Designing a minibinder for a Vibrio DUF2787 protein

How can a small helical protein grip a surface that mixes acidic loops, exposed backbone and greasy helix side chains? Burying nonpolar surface pays, but polar groups buried with it need partners. This is the problem posed by the target, a DUF2787 domain-containing protein from Vibrio.

Target: MQTLSNLGIQPTIFPISKVLKSHLNERLSQYLQASNPAVLSPQTQSITFNFKDTSYTAEEGGFHPVEIMLKRTDSNQPWTLAYITDFAYLGRVYPELERCLDFDFQSGSCFLFPACYWQSLKNNKHASELYALWETAFLQYLEMDSYNQISVRLL

Starting binder, 83 residues: MIDSTGSSLTILYALLQGFSINPADLREKDRLAEDVIRTGSREAYDALLEFRLRYAERYLERRGASAEAFDRLRAAYERFRRR

Structure prediction before any mutation:
């Protein structure tokens, strides 16, 4: 029975932790066990995880929504990490959730608020250090149950 | 002693990643962060972390978080303190 997933995620230009990979595996497995059928389809080419604190508003603050996308080209290929995106209400008269940090491993670029442009991940020590600190914080928040709505989308 | 190399702003920025403080409290947070940058002192760093911890605790209290969530929050901030 394939209710327990092993995503086998390919290495990234910044190392992502085994703890993060374990959480993604666990969330996929939980989703599949509640699904019909309870297995990952060979046709599935993307998995998107969304982590949300529904109490987060511009007025009250809160935990930023996070989206993590994995992709593969077919069922015999390994999964790769496409992107990790953190969203926030950023300074405007009518603030909306906007990209705050985006590590786009698929394109090899990143967006790091308050910089207002995309930069390369290649040879970017600042982005690498920020990612490591961001991941540490995300994992702490995840373990605190800070995200009260966690969803998985298969396509 | 906080390392004042070219990553000091990155470290302070990352301490705020993933969690937003409401506008009413942003001025105090910015003042404390500026003190860390200006002095590099352990006392300034501890004050910033204490402010963030208290803010996060009030936030969790408002949403009715479990005692476990508070314990994990405090443990997380102790790990940040040791850096």
């Amino acid at each position: 029975m394939q209710t327990l997933s092993n995503l086998g995620i390919q290495p990234t230009i910044f190392p992502i932790s085994k703890v993060l990979k374990s959480h993604l595996n666990e969330r996929l497995s939980q989703y599949l066990q509640a699904s019909n059928p309870a297995v990952l389809s060979p046709q599935t080419q993307s998995i998107t995880f969304n982590f949300k604190d529904t109490s987060y508003t511009a007025e009250e603050g809160g935990f930023h929504p996070v989206e993590i996308m994995l992709k593969r080209t077919d069922s015999n290929q390994p999964w790769t990490l496409a992107y990790i995106t953190d969203f926030a209400y950023l300074g405007r008269v009518y603030p909306e959730l906007e990209r705050c940090l985006d590590f786009d491993f698929q394109s090899g670029s990143c967006f790091l608020f308050p910089a207002c442009y995309w930069q390369s991940l290649k040879n970017n020590k600042h982005a690498s250090e920020l990612y490591a600190l961001w991941e540490t914080a995300f994992l702490q928040y995840l373990e605190m149950d800070s995200y009260n709505q966690i969803s998985v989308r298969l396509l | 002693m906080i390392d004042s190399t070219g990553s000091s702003l990155t470290i302070l920025y990352a301490l705020l990643q993933g969690f937003s403080i409401n506008p009413a409290d942003l001025r105090e947070k910015d003042r404390l962060a500026e003190d860390v940058i200006r002095t590099g002192s352990r006392e300034a760093y501890d004050a910033l972390l204490e402010f963030r911890l208290r803010y996060a605790e009030r936030y969790l209290e408002r949403r009715g978080a479990s005692a476990e969530a508070f314990d994990r929050l405090r443990a997380a901030y102790e790990r940040f303190r040791r850096r």

All structures and binding outcomes here are computed, not measured. Mutations are always in the binder, and each mutant is made from the running best, initially the starting design.

1. Q: Binder Y59 hydrogen-bonds to target D53 and rests against G62 and F63; R79 grazes target Q140, and R83 has no steady partner. What happens to binding with Y59K, R79H and R83F? A: It likely goes down, and no reliable pose emerges. Lysine could pair with aspartate, but probably cannot replace the ring's packing.

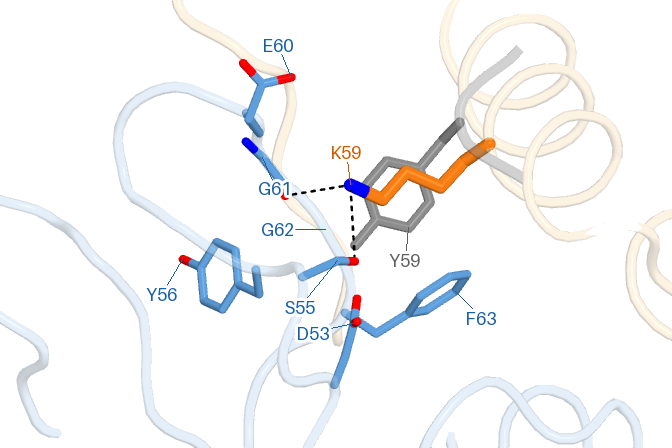
Y59K near target D53, G62 and F63, with old side chains gray, new ones orange and target residues blue. In every panel, a dashed line is a polar contact in that particular model; the text counts only contacts that most of the models share.

2. Q: Binder A14 touches target L133, G18 bonds backbone to backbone with target H64, L73 touches target M144, and Y13 lacks steady contact. Is binding better after Y13L, A14L, G18N and L73Y, or not? A: Not. It is predicted to be worse, with placement uncertain. Larger residues at 14 and 18 may crowd a close approach.

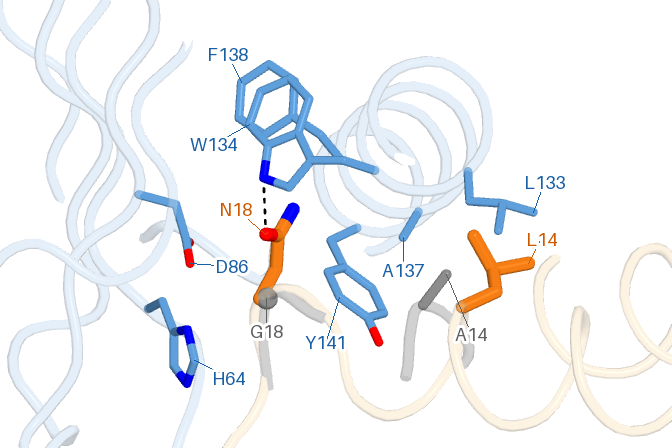
G18N and A14L near target H64, D86 and L133.

3. Q: Binder F19 lies against target G62, F63 and Y141, R62 pairs with target E60, and A76 brushes target Q140. Does F19E/R62Q/A76D outperform the running best? A: No, it is predicted to underperform, without a dependable pose. Adding acids and removing a positive charge plausibly suits this acidic site poorly.

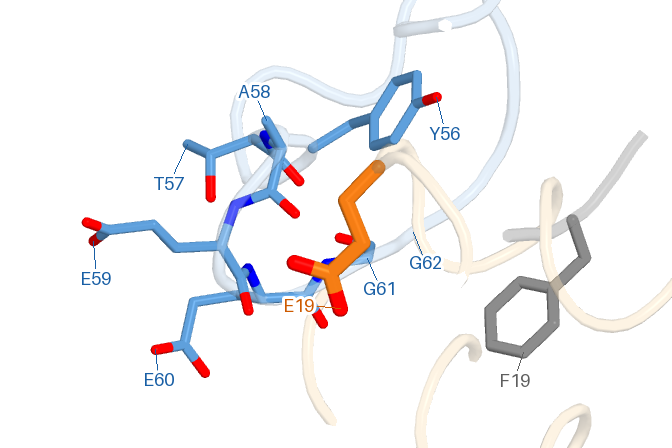
F19E overlaid on the earlier pose, near target E59, E60 and G62.

4. Q: Besides F19's aromatic packing, binder I21 skims target G61, while L49 makes no steady contact. How do F19P, I21S and L49M affect binding strength? A: Predicted strength decreases, and the docking is uncertain. Proline removes the aromatic ring and constrains the loop, either of which could matter.

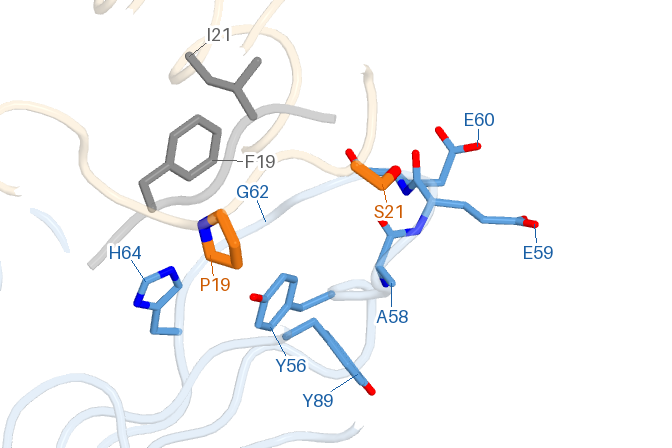
F19P and I21S overlaid on the earlier pose, near target Y56, G62 and H64.

5. Q: Binder S20 hydrogen-bonds to target Y56, H64 and the G62 backbone. R72 contacts target E143 and M144, L73 also meets M144, and R79 grazes Q140. What happens with S20T, R72S, L73Y and R79Y? A: Binding likely falls, with no trustworthy pose. Threonine's extra methyl might disturb serine's hydrogen bonds, though the helix mutations could equally be responsible.

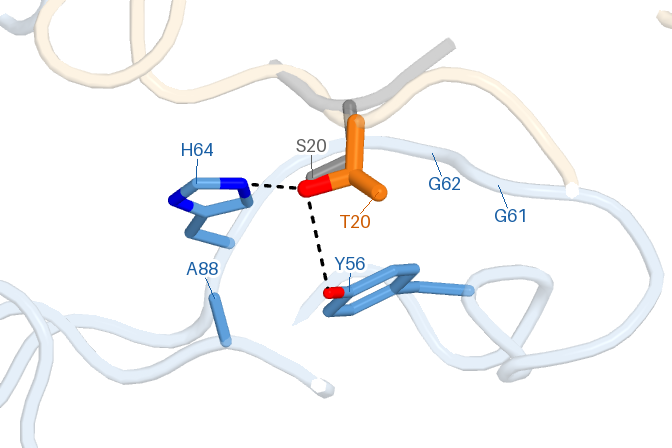
S20T near target Y56, G62 and H64.

6. Q: Binder R63 forms a salt bridge with target D53 and bonds to the D145 and S146 backbone. L60 brushes target F63 and M144, R79 skims Q140, and R83 is unengaged. Is binding better after L60A, R63I, R79L and R83Y? A: No, it is predicted to be worse, and the pose is unresolved. Isoleucine cannot supply arginine's charge or side-chain hydrogen bonds, a plausible cost.

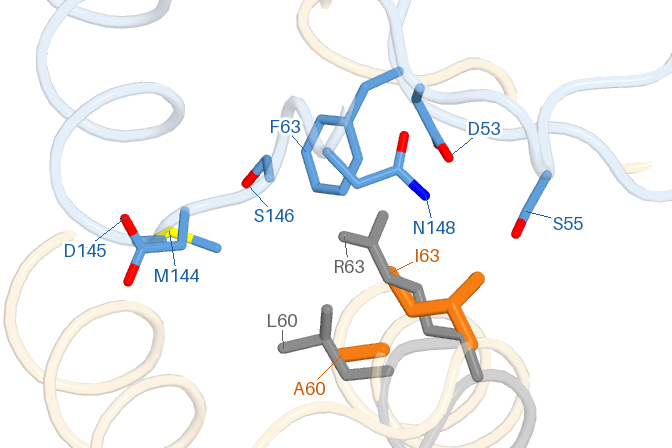
R63I and L60A overlaid on the earlier pose, near target D53, M144 and S146.

7. Q: Binder Q17 touches target W134 and bonds through its backbone to Y141. L73 meets target M144, A76 grazes Q140, and Y13 has no steady partner. Does Y13L/Q17E/L73V/A76G outperform the running best? A: No, it is expected to underperform, with no convincing placement. Glutamate may be costly beside nonpolar surface, and glycine may loosen helix 4.

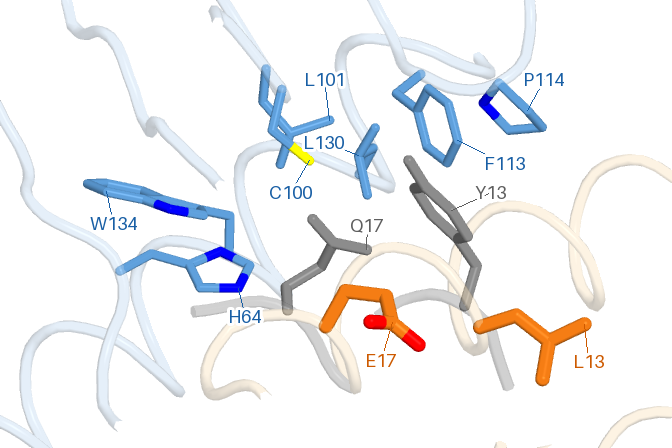
Q17E and Y13L near target L101, L130 and W134.

8. Q: Binder A14 contacts target L133, F19 meets target F63 and Y141, R63 pairs with target D53, and R83 is unengaged. What is the impact of A14P, F19H, R63Q and R83M? A: Predicted binding weakens, and no firm pose appears. Proline may distort helix 1, while histidine is more polar than phenylalanine. No mutant isolates F19, but each replacement accompanies a decline.

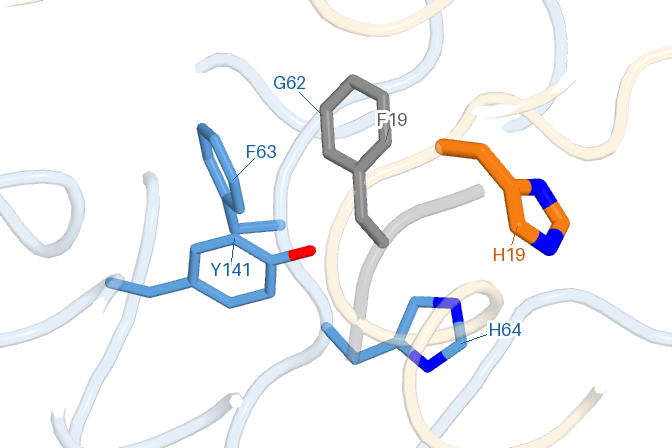
F19H near target G62, F63 and Y141.

9. Q: Binder Y59 and R63 both engage target D53, while A69 and R79 skim target M144 and Q140, respectively. What happens with Y59A, R63K, A69H and R79S? A: Binding likely drops, and the arrangement is uncertain. Lysine preserves the charge at 63, so losing the Y59 ring is the more obvious suspect.

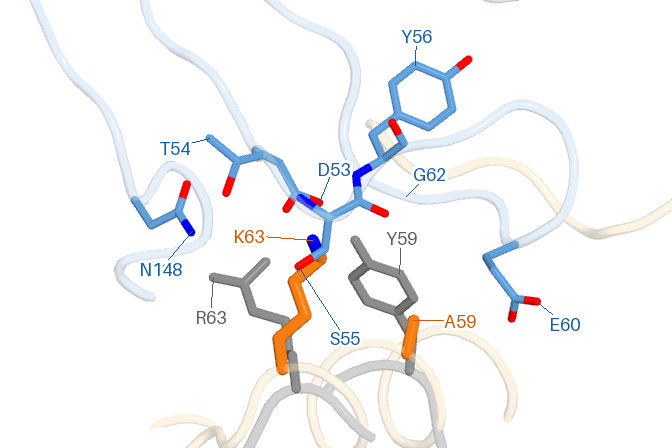
R63K and Y59A overlaid on the earlier pose, near target D53, S55 and G62.

10. Q: Binder Y13 lacks steady contact, R63 engages target D53, D145 and S146, and R79 grazes target Q140. Is binding better after Y13Q, R63K and R79Y? A: Far better, by prediction, and this becomes the running best. K63 keeps the D53 salt bridge and S146 backbone bond, Y79 rests on target T136, and binder I11 reaches target L133. Q13 has no steady partner, so contacts explain little of the large gain. R63K and R79Y each appeared in weaker mutants, so context evidently matters.

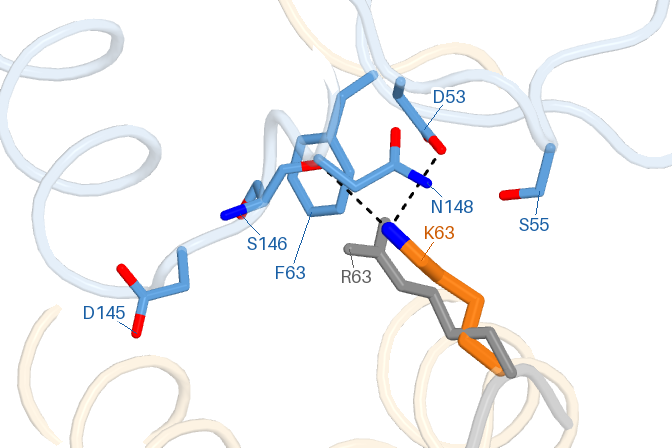
R63K near target D53, D145 and S146.

11. Q: Binder N22 bonds to the backbone of target E59, P23 is unengaged, and R62 pairs with target E60. Does N22P/P23R/R62K outperform the running best? A: Yes, it is predicted to, and all three mutations carry forward. P22 rests on target E60, and K62 keeps the salt bridge. R23 pairs with target E59, bonds to the A58 backbone and touches P95. Binder L26 and D30 now engage target R92, although K29 brings a like charge near it. A wider, largely charge-matched interface may explain the gain.

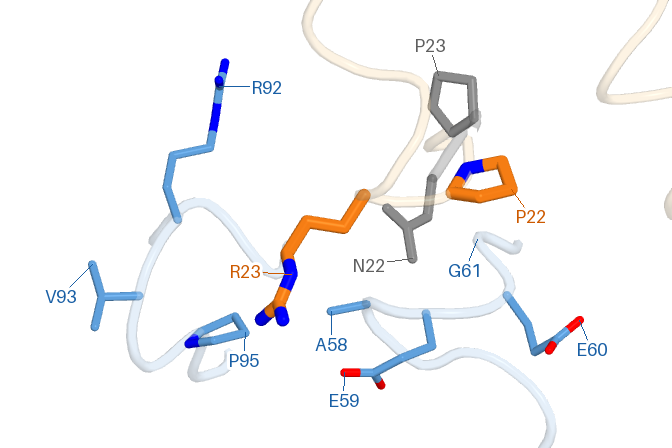
P23R and N22P near target E59, E60 and R92, with the old binder overlaid on the new pose.

12. Q: Binder Q17 now only brushes target W134 and Y141, R83 skims target L133, and V36 and Y55 lack steady contacts. How do Q17A, V36F, Y55N and R83L affect binding strength? A: Predicted strength increases, making this the running best. A17 nestles against target L101 and L83 against L133, while F36 and N55 stay unengaged. Nonpolar side chains probably suit those leucines better than polar ones.

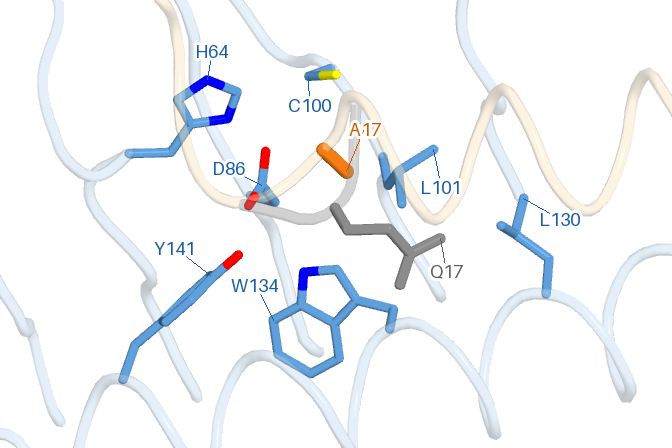
Q17A near target L101, W134 and Y141.

13. Q: Binder A17 touches target L101, L26 touches target R92, K63 pairs with target D53, and L73 meets target M144. What happens with A17H, L26V, K63I and L73P? A: Binding likely falls sharply. H17 adds contacts with target C100 and F113, but the D53 salt bridge and contacts with R92 disappear. P73 still touches M144, yet may kink its helix. These costs seem to outweigh any added packing.

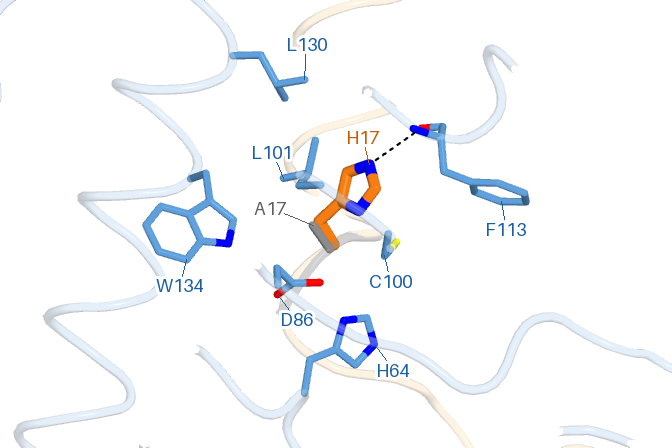
A17H near target C100, L101 and F113.

14. Q: Binder A17 meets target L101, S20 hydrogen-bonds to target Y56 and H64, and F80 lies on target L133. Is binding better after A17M, S20E and F80Q? A: No, it is predicted to be far worse. M17 reaches target L130 and W134, but E20 loses the Y56 and H64 hydrogen bonds, and Q80 has no steady partner. Binder G18 also loses its bond to target D86. Larger residues may unseat this loop.

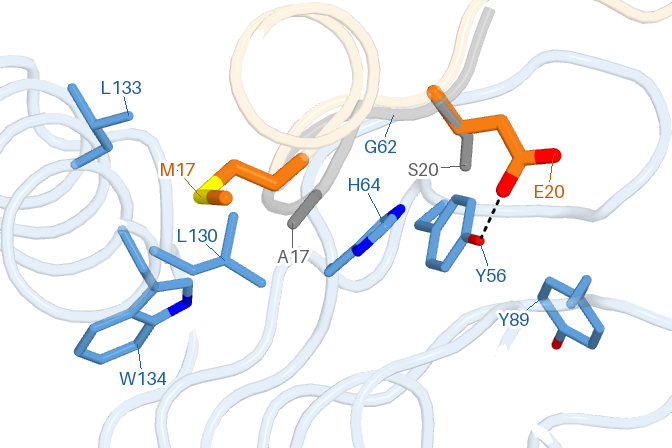
S20E and A17M near target Y56, H64 and W134.

15. Q: Binder L16 and I21 graze target H64 and G61, respectively. L26 touches target R92, and R72 pairs with target E143 while touching M144. Does L16I/I21V/L26Q/R72L outperform the running best? A: No, they are predicted to perform alike, and the running best stays. I16 and V21 keep their light contacts, Q26 leaves R92, and L72 keeps the packing without the salt bridge. That bridge and the L26 contact therefore look dispensable.

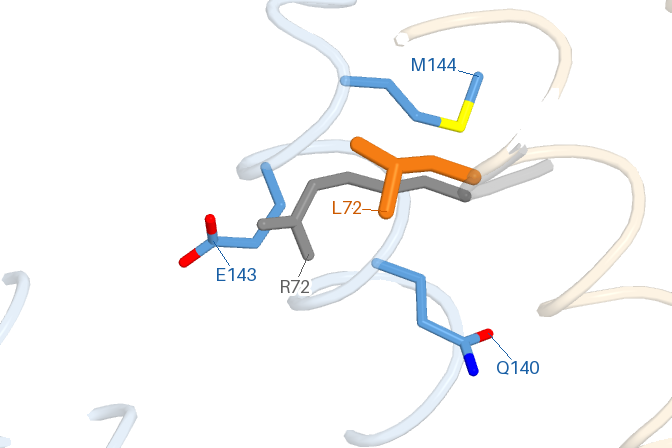
R72L near target Q140, E143 and M144.

16. Q: Binder L16 brushes target H64, A67 is unengaged, and Y79 and F80 lie on target L133, with Y79 also touching T136. What is the impact of L16Q, A67E, Y79E and F80R? A: Predicted binding strengthens, and the mutations are kept. E79 and R80 hydrogen-bond to target Q140, and R80 also bonds to and lies against Y141. Q16 and E67 add no notable contact. Arginine's reach may find polar partners that glutamine at 80 missed.

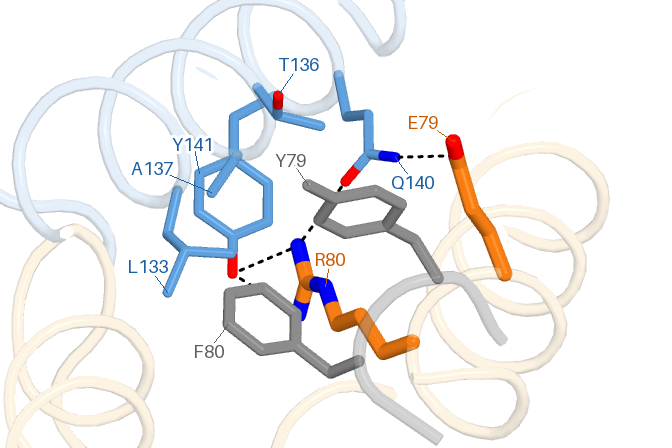
F80R and Y79E near target L133, Q140 and Y141.

Mutant 16 is the best overall, with a confidently modelled interface and predicted binding far better than the start.

Final binder: MIDSTGSSLTILQALQAGFSIPRADLREKDRLAEDFIRTGSREAYDALLEFRLRNAERYLEKKGASEEAFDRLRAAYEERRRL

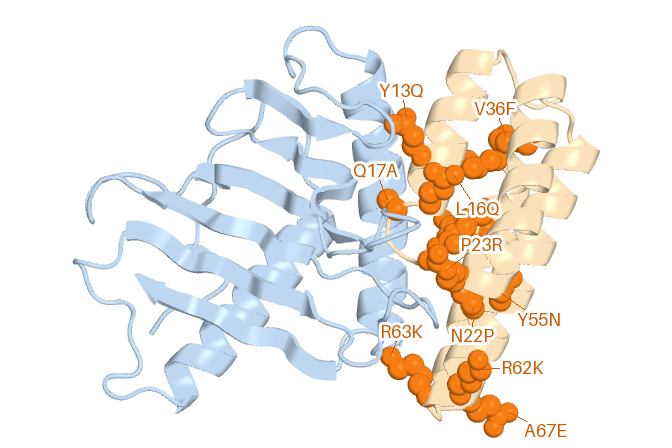
The final complex, with the target pale blue, the binder pale orange and side chains changed from the start as orange spheres.

What does this target want? Mutations came in groups, so individual preferences are inferences. The predictions favor a compact binder loop: A17 against target L101, G18 and S20 hydrogen-bonding around target H64, and aromatic F19 against target F63 and Y141. They favor binder Y59 beside target D53 and F63, with positive residues at binder 23, 62 and 63 facing the acidic loops.

Along the target's helical face, they favor small A14 at L133, nonpolar L73 at M144, and hydrogen-bonding E79 and R80 at Q140. Binder Q13 ends up bonding to target H126 and the L112 and F113 backbone. They disfavor enlarging binder 18 or 20, replacing F19 or Y59, removing the charge at 63, and putting proline in the middle of a helix.